# Tuning a minibinder against a CPCC family cysteine-rich protein

A phenylalanine, set in a loop just ahead of a proline, offers its aromatic ring to the binder at this site. It belongs to the target, a CPCC family cysteine-rich protein from Bacillales, whose sequence here may be one domain of the whole.

Target sequence: MQREKCPCCGFPTLDERGGYDICELCNWEDDGQDDLYADEVWGGPNGDYSLTEARRNFNKHLIMYRDNINILSQTDKKLKPKRS

Starting minibinder, 94 residues: QEEEEEEESSYYKRMAEEMAKELLKMPEKERRAGVNEFSLKIQELLENGEFKGILKILQVISEIMEEKGEDELFQLLISSVSKARREFVKKKAQ

Modelled complex:
């Protein structure tokens, strides 16, 4: 099975680019952002994270989020509840 | 300090190469146990705060598995890292 590389972590974890798949490793939901727009916050499924910040966080502690402790609530909510 | 980081990176590269070598030698019926052993090592590294080491391990193994055509095996390893991190975070939240 050929997989596409996640734009956040760089590993082949996505079925397709821009399909809103959630990377199993870094938790980035692929809304189609790439290097060209990496500094922008698009405000969708990735909230107030830009791709640039998500990449930095992943390289620091292996997840897109700012706080390693906060990972559990963020990943659980992406699977089910709408956030507000 | 940079020399120590390069020494640690080489350490994790060698570890990753050995783990990949062992996994690639395993017959299919033993691969689940091999992935479980990998997961236990990742849990140890997480508990020690060695996130850079885990990243290096994944980078090296990803290249090896891609070269060997073992994409499915690599996905199992990725899934095991994700599970290990969820369990690690659960322990910290207690």
């Amino acid at each position: 099975m050929q997989r596409e590389k996640c734009p956040c972590c760089g590993f082949p974890t996505l079925d397709e680019r821009g399909g809103y798949d959630i990377c199993e490793l870094c938790n980035w939901e692929d809304d189609g952002q790439d290097d060209l727009y990496a500094d922008e916050v698009w405000g969708g499924p990735n909230g107030d994270y830009s791709l640039t910040e998500a990449r930095r966080n992943f390289n620091k502690h292996l997840i897109m989020y700012r706080d390693n402790i906060n990972i559990l609530s963020q990943t659980d909510k992406k699977l089910k509840p709408k956030r507000s | 300090q940079e020399e120590e980081e390069e020494e640690e990176s080489s350490y994790y590269k060698r570890m990753a190469e050995e783990m990949a070598k062992e996994l690639l030698k395993m017959p299919e019926k033993e691969r689940r146990a091999g992935v479980n052993e990998f997961s236990l090592k990742i849990q140890e590294l997480l508990e020690n705060g060695e996130f850079k080491g885990i990243l290096k391990i994944l980078q090296v193994i990803s290249e090896i598995m891609e070269e060997k055509g073992e994409d499915e095996l690599f996905q199992l390893l990725i899934s095991s890292v994700s599970k290990a991190r969820r369990e690690f975070v659960k322990k910290k939240a207690q």

The binder's third helix lies against target Phe11 and the region around Leu62, while its fourth runs past target Arg3, Pro12, Glu24 and Leu25 toward Leu72. All structures and outcomes here are computed predictions, not laboratory measurements. Each candidate makes changes to the best binder so far, called the baseline, and replaces it only by improving on it.

## Candidate 1: p.Phe74Lys/p.Lys92Tyr

With p.Phe74Lys/p.Lys92Tyr, the modelled interface deteriorates sharply. Binder Phe74, in helix 4, rests against target Phe11 and Pro12, but lysine keeps only the proline contact. Binder position 92 goes from grazing the target to having no steady contact. Putting a charge in place of a ring on a nonpolar patch is the likelier cause, although the changes are not separated.

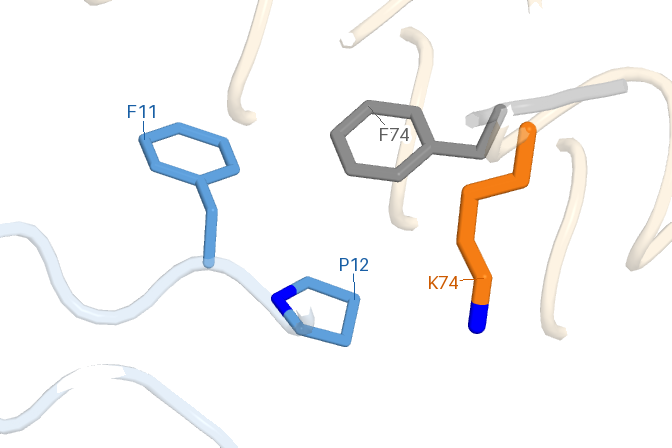
The p.Phe74Lys change beside target Phe11 and Pro12, with the old side chain gray, the new one orange and target residues blue. The close-ups each come from a single predicted structure, whose polar contacts are dashed; a bond that most other predictions lack is treated as absent in the text.

## Candidate 2: p.Phe51His/p.Glu72Asp

The pair p.Phe51His/p.Glu72Asp leaves the prediction essentially unchanged. In helix 3, histidine keeps phenylalanine's contacts with target His61 and Leu62, suggesting that another flat ring can serve. Binder Asp72, in helix 4, forms a salt bridge with target Arg3, but no net benefit follows.

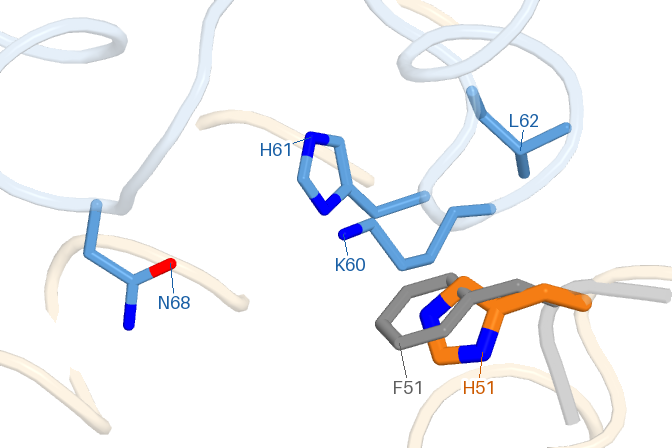
The p.Phe51His change with target Lys60, His61, Leu62 and Asn68.

## Candidate 3: p.Glu4Leu/p.Ser62Glu

Introducing p.Glu4Leu/p.Ser62Glu brings a predicted gain. Binder Ser62, in helix 3, touches only target Phe11, whereas the longer glutamate also reaches Pro12. Binder Lys52 gains a hydrogen bond to the backbone of target Asn59. Binder position 4, in a loop, has no steady contact before or after, so the added reach at 62 is the more plausible explanation. Both changes enter the baseline.

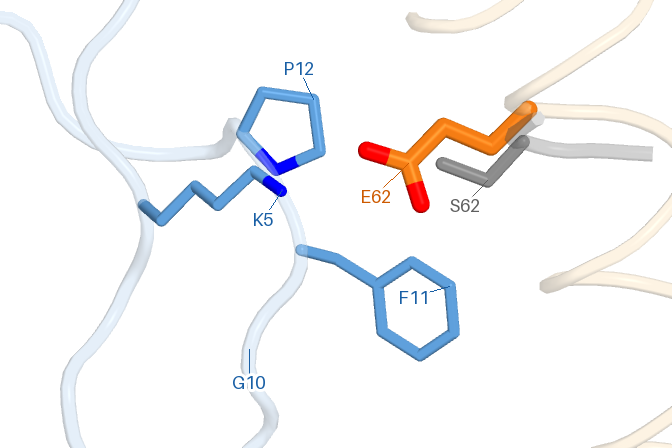
The p.Ser62Glu change with target Lys5, Gly10, Phe11 and Pro12.

## Candidate 4: p.Leu58Arg/p.Glu72Gln

The candidate carrying p.Leu58Arg/p.Glu72Gln is expected to be a much weaker binder, and it cannot be placed reliably on the target. In the baseline, binder Leu58 in helix 3 lies against target Phe11 and Leu25, and binder Glu72 pairs with target Arg3. Arginine probably forces a charge into hydrophobic surroundings, while glutamine removes the charge needed for the salt bridge.

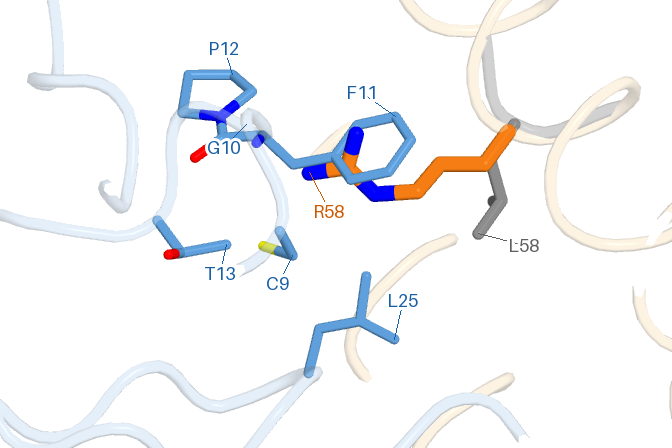
The p.Leu58Arg change, laid onto the baseline's pose, near target Phe11, Pro12 and Leu25.

## Candidate 5: p.Leu58Met/p.Gln59His

With p.Leu58Met/p.Gln59His, the modelled interface holds level. Methionine retains leucine's contacts with target Phe11 and Leu25, and histidine meets target Phe11 as glutamine does. A flexible nonpolar chain of similar size appears acceptable at binder position 58.

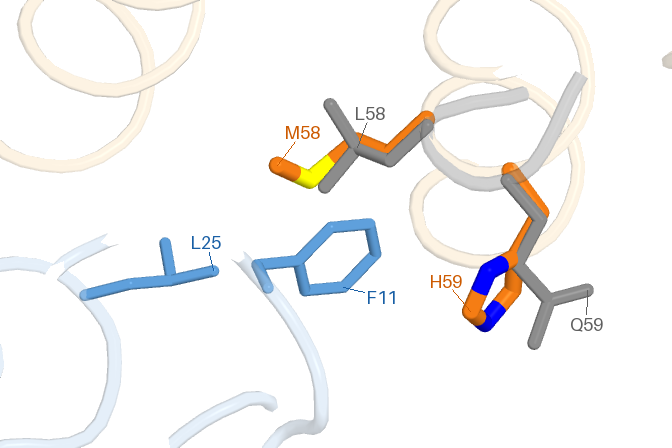
The p.Leu58Met/p.Gln59His changes with target Phe11 and Leu25.

## Candidate 6: p.Gln59Leu/p.Arg85Lys

The changes p.Gln59Leu/p.Arg85Lys yield neither a predicted gain nor a loss. Binder Arg85, in helix 4, donates hydrogen bonds to the backbone of target Leu25 and Leu62. Lysine, also a long, positive donor, preserves them, though it loses contact with target Ile63. Binder position 59 still touches target Phe11 as leucine and seems permissive.

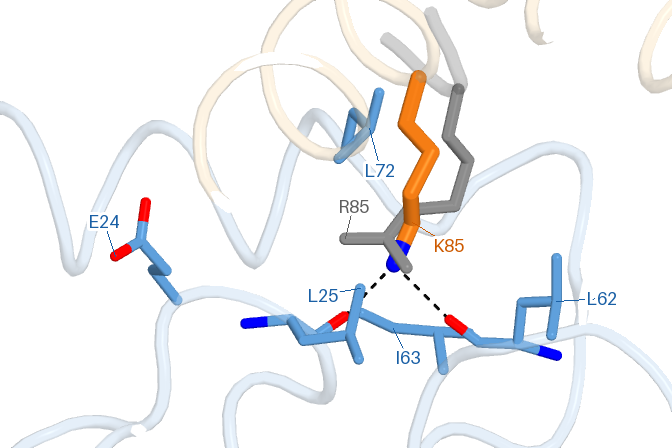
The p.Arg85Lys change with target Leu25, Leu62 and Ile63.

## Candidate 7: p.Phe51Leu/p.Lys52His/p.Arg85Phe/p.Val89Tyr

Combining p.Phe51Leu/p.Lys52His/p.Arg85Phe/p.Val89Tyr produces a large predicted loss. Binder Phe85 touches target Leu25 and Leu62 but cannot donate arginine's hydrogen bonds, and binder His52 loses the bond to target Asn59. Binder Leu51 keeps the old contacts, while Tyr89 trades contact with target Leu72 for a bond to the backbone of target His61. The lost polar links may outweigh that addition, but no change can be blamed alone.

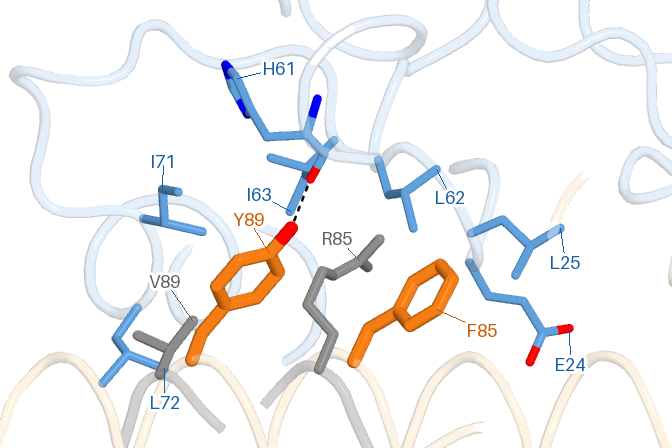
The p.Arg85Phe/p.Val89Tyr changes with target Leu25, His61, Leu62 and Ile71.

## Candidate 8: p.Leu46Trp/p.Glu62Phe/p.Phe74Val/p.Gln75Tyr

Under p.Leu46Trp/p.Glu62Phe/p.Phe74Val/p.Gln75Tyr, the modelled interface deteriorates. The small binder Val74 loses target Phe11 and only brushes Pro12. Binder Phe62 no longer reaches that proline, and binder Tyr75 lacks glutamine's hydrogen bond to its backbone. Binder Trp46, in helix 2, gains contact with target Leu62, apparently too little to offset the looser hold on the target's Phe11 loop.

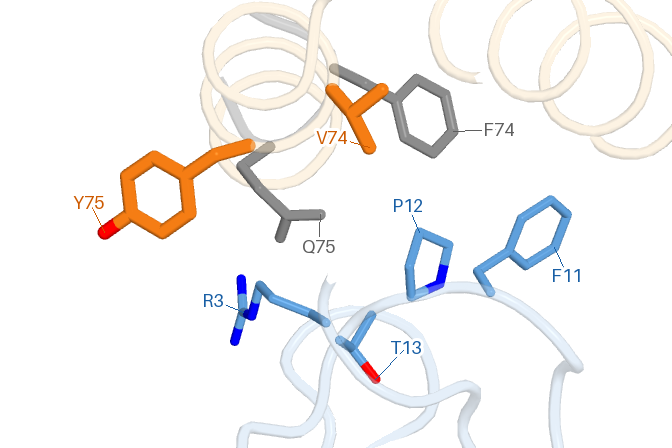
The p.Phe74Val/p.Gln75Tyr changes with target Arg3, Phe11, Pro12 and Thr13.

## Candidate 9: p.Phe51Tyr/p.Leu58Lys/p.Glu72Asn/p.Ser79Leu

The set p.Phe51Tyr/p.Leu58Lys/p.Glu72Asn/p.Ser79Leu is expected to give a far weaker binder. No dependable arrangement of the complex emerges, so only the old contacts offer clues. A charge again replaces the binder leucine facing target Phe11 and Leu25, and the groups that pair with target Arg3 and hydrogen-bond to target Glu24 are removed. The effect of binder Tyr51 is unknown.

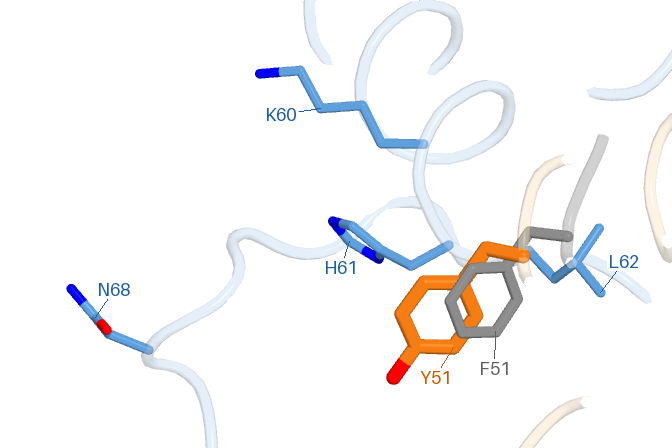
The p.Phe51Tyr change with target Lys60, His61, Leu62 and Asn68.

## Candidate 10: p.Glu62Lys/p.Glu72Asp/p.Arg85Glu/p.Phe88Tyr

For p.Glu62Lys/p.Glu72Asp/p.Arg85Glu/p.Phe88Tyr, the predicted loss is severe, and the binder's position becomes uncertain. The charge reversals are the main suspects. Binder Glu85 cannot donate hydrogen bonds to the target backbone as arginine does, and binder Lys62 brings positive charge near target Lys5. Binder Asp72 is tolerated in candidate 2, and the original Phe88 hardly meets the target.

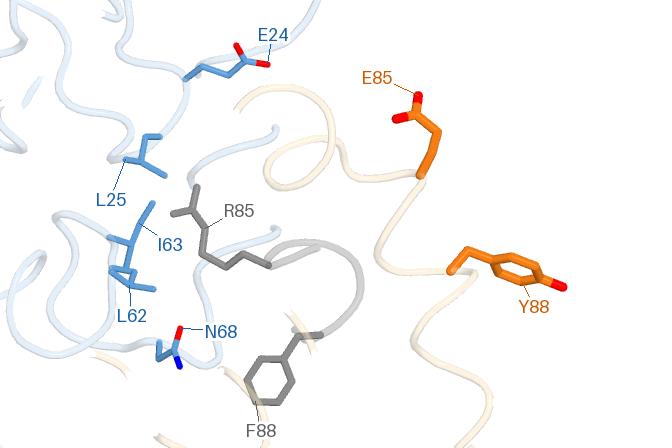
The p.Arg85Glu/p.Phe88Tyr changes, laid onto the baseline's pose, near target Glu24, Leu25, Leu62 and Asn68.

## Candidate 11: p.Leu58Ala/p.Lys92Phe

After p.Leu58Ala/p.Lys92Phe, the modelled interface deteriorates greatly. Binder Ala58 still touches target Phe11 but falls short of Leu25, while binder Phe92 makes no lasting contact. Alanine probably leaves a gap, which suggests that position 58 needs volume as well as nonpolar character.

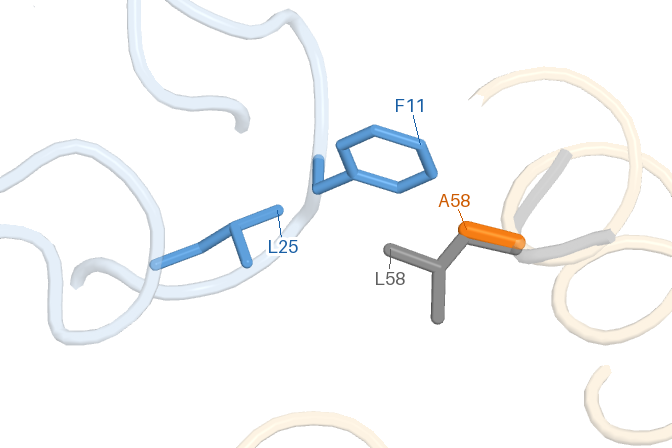
The p.Leu58Ala change with target Phe11 and Leu25.

## Candidate 12: p.Glu72Asp/p.Gln75Phe/p.Ser79Lys/p.Lys90Arg

With p.Glu72Asp/p.Gln75Phe/p.Ser79Lys/p.Lys90Arg, all in helix 4, the modelled interface improves. Binder Phe75 gives up the backbone bond to target Pro12 but spreads across target Arg3, Thr13 and Glu24. Binder Asp72 keeps the salt bridge to target Arg3 and adds a bond to the backbone of target Met1.

Binder Lys79 leans on target Glu24 in place of serine's hydrogen bond, and binder Arg90 reaches target Leu72. Elsewhere, binder Glu62 now pairs with target Lys5. Broader coverage plausibly explains the result, with credit belonging to the group. All four changes join the baseline.

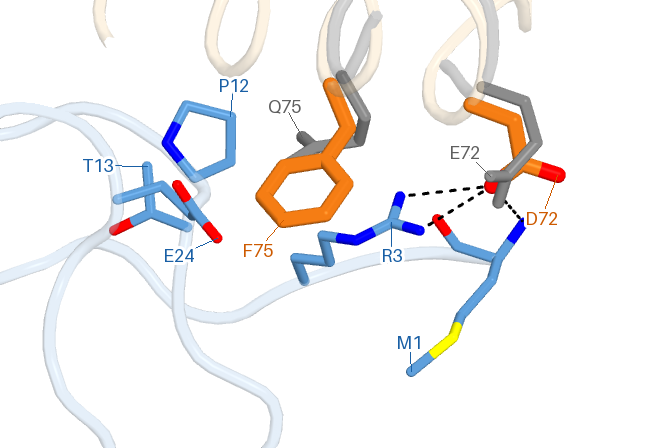
The p.Glu72Asp/p.Gln75Phe changes with target Met1, Arg3, Thr13 and Glu24.

## Candidate 13: p.Phe75Tyr/p.Arg86His

The candidate with p.Phe75Tyr/p.Arg86His is expected to bind about as well as the baseline. Either ring at binder position 75 covers target Arg3, Thr13 and Glu24, so the hydroxyl seems to matter little. Binder His86 makes fuller contact with target Leu72, without evident benefit.

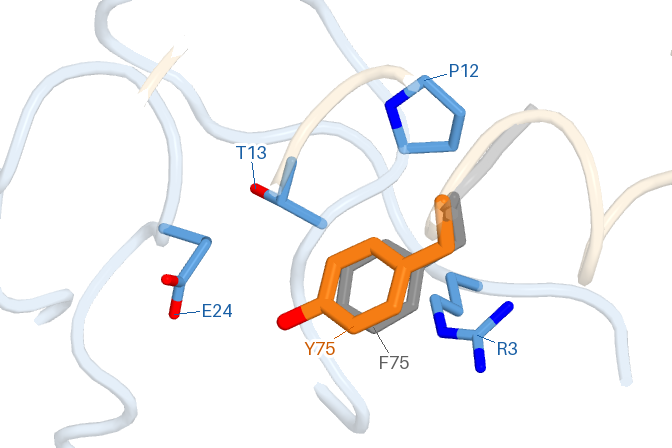
The p.Phe75Tyr change with target Arg3, Pro12, Thr13 and Glu24.

## Candidate 14: p.Phe51Ile/p.Glu62Asp/p.Asp71Ile/p.Lys79Trp

Together, p.Phe51Ile/p.Glu62Asp/p.Asp71Ile/p.Lys79Trp bring a predicted loss. Binder Asp62 keeps its charge but loses the salt bridge to target Lys5, probably because it is shorter. Binder Ile51 holds target Leu62 but loses His61. Binder Ile71 settles against the target's amino terminus and binder Trp79 stays on target Glu24, yet these contacts apparently do not compensate.

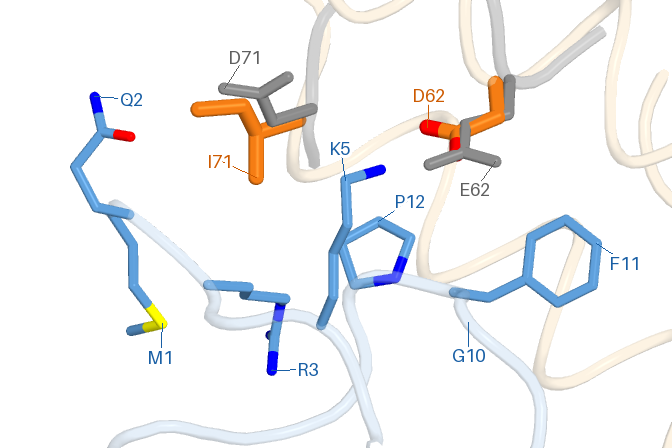
The p.Glu62Asp/p.Asp71Ile changes with target Met1, Gln2, Arg3, Lys5, Phe11 and Pro12.

## Candidate 15: p.Leu58Met/p.Asp71Tyr/p.Phe75Asp/p.Ile78His

From p.Leu58Met/p.Asp71Tyr/p.Phe75Asp/p.Ile78His, a much weaker binder is expected. Binder Ile78, in helix 4, spans target Phe11, Glu24 and Leu25, whereas histidine touches only target Thr13. Binder Asp75 loses the ring's broad contact and takes over the salt bridge to target Arg3 from binder Asp72. Binder Met58, tolerated in candidate 5, here misses target Leu25. Lost nonpolar packing likely outweighs the contact binder Tyr71 gains with target Met1 and Gln2.

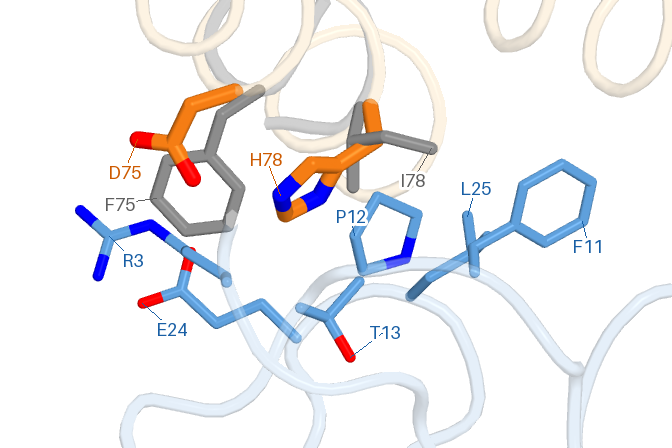
The p.Phe75Asp/p.Ile78His changes with target Arg3, Phe11, Thr13, Glu24 and Leu25.

## Candidate 16: p.Leu55Ile/p.Phe75Tyr

The candidate with p.Leu55Ile/p.Phe75Tyr is expected to be a stronger binder. In helix 3, binder Ile55 keeps target Phe58 and Asn59 but exchanges target Phe11 for Leu62. Binder Tyr75 retains the ring's contacts. Elsewhere, binder Ser82 gains a hydrogen bond to target Glu24, while binder Arg85 loses its bond to target Leu25.

Candidate 13 includes the same tyrosine and shows no gain, so isoleucine's different branching is the likelier contributor, though it is never tested alone. Both changes are carried forward.

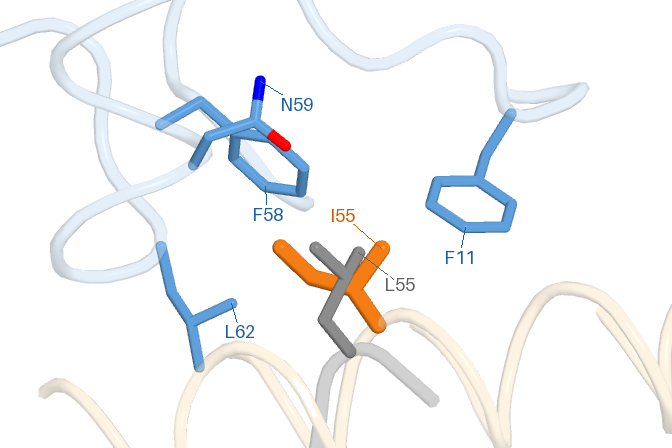
The p.Leu55Ile change with target Phe11, Phe58, Asn59 and Leu62.

## Candidate 17: p.Leu58Tyr/p.Ile78Leu

With p.Leu58Tyr/p.Ile78Leu, the modelled interface deteriorates. Binder Tyr58 stays on target Phe11, as does binder Leu78, but the latter shifts from target Glu24 and Leu25 toward Pro12 and Thr13. Target Glu24 also loses its contact with binder Tyr75 and a hydrogen bond from binder Ser82. The new shapes may disturb the fit of helix 4, even though binder Arg85 regains its backbone bonds.

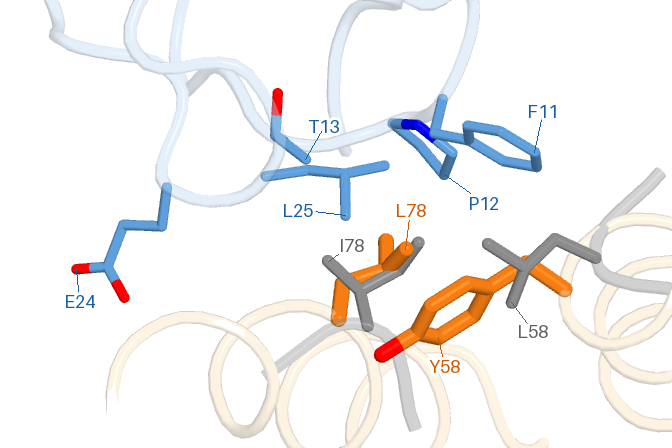
The p.Leu58Tyr/p.Ile78Leu changes with target Phe11, Pro12, Thr13, Glu24 and Leu25.

## Candidate 18: p.Glu62Lys/p.Tyr75Ser

The pair p.Glu62Lys/p.Tyr75Ser gives a large predicted loss. Binder Lys62 puts a like charge beside target Lys5, where glutamate forms a salt bridge. Binder Ser75 scarcely reaches the surface that tyrosine covers, and binder Asp72 loses its pairing with target Arg3. Repulsion and lost packing may both contribute, despite a new salt bridge between binder Lys79 and target Glu24.

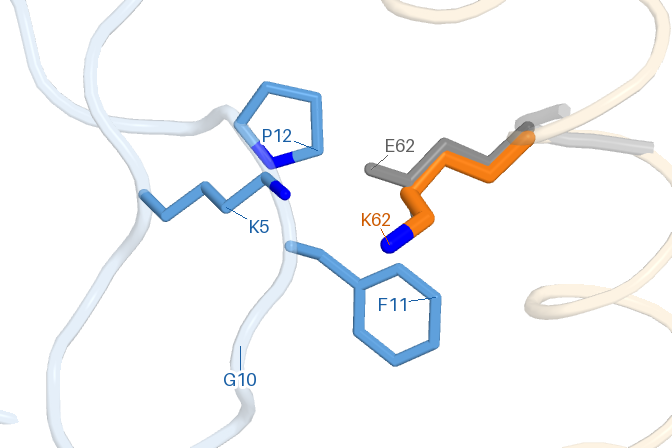
The p.Glu62Lys change with target Lys5, Gly10, Phe11 and Pro12.

## What the target favors

The best design is candidate 16, a large predicted gain over the start. It carries p.Glu4Leu/p.Leu55Ile/p.Ser62Glu/p.Glu72Asp/p.Gln75Tyr/p.Ser79Lys/p.Lys90Arg.

Final sequence: QEELEEEESSYYKRMAEEMAKELLKMPEKERRAGVNEFSLKIQELLENGEFKGIIKILQVIEEIMEEKGEDDLFYLLIKSVSKARREFVRKKAQ

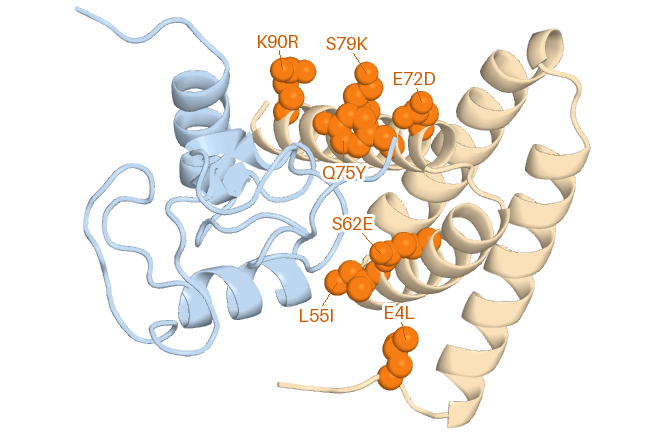
The final complex, with the target pale blue, the binder pale orange and side chains that differ from the start as orange spheres.

Because the changes come in groups, the preferences at single positions are inferences. The predictions favor a closely fitted nonpolar core over target Phe11, Pro12 and Leu25, supplied by binder Leu58, Phe74 and Ile78, with methionine a possible substitute at 58. Near target Leu62, they favor binder Ile55 and a ring at binder position 51. Binder position 59 is more forgiving.

Around this core, they favor binder Glu62 facing target Lys5, an acid at binder position 72 facing target Arg3, and phenylalanine or tyrosine at binder position 75 across target Arg3, Thr13 and Glu24. Binder Ser82 supplies hydrogen bonds to target Glu24. Arginine or lysine suits binder position 85, although its backbone bonds are absent from the final model.

The changes to avoid are those that accompany predicted losses: a charge or a very different size at binder position 58, removal of the ring at 74, a small polar residue at 75, replacement of isoleucine at 78, a shorter acid or a positive charge at 62, and an acidic or aromatic residue at 85.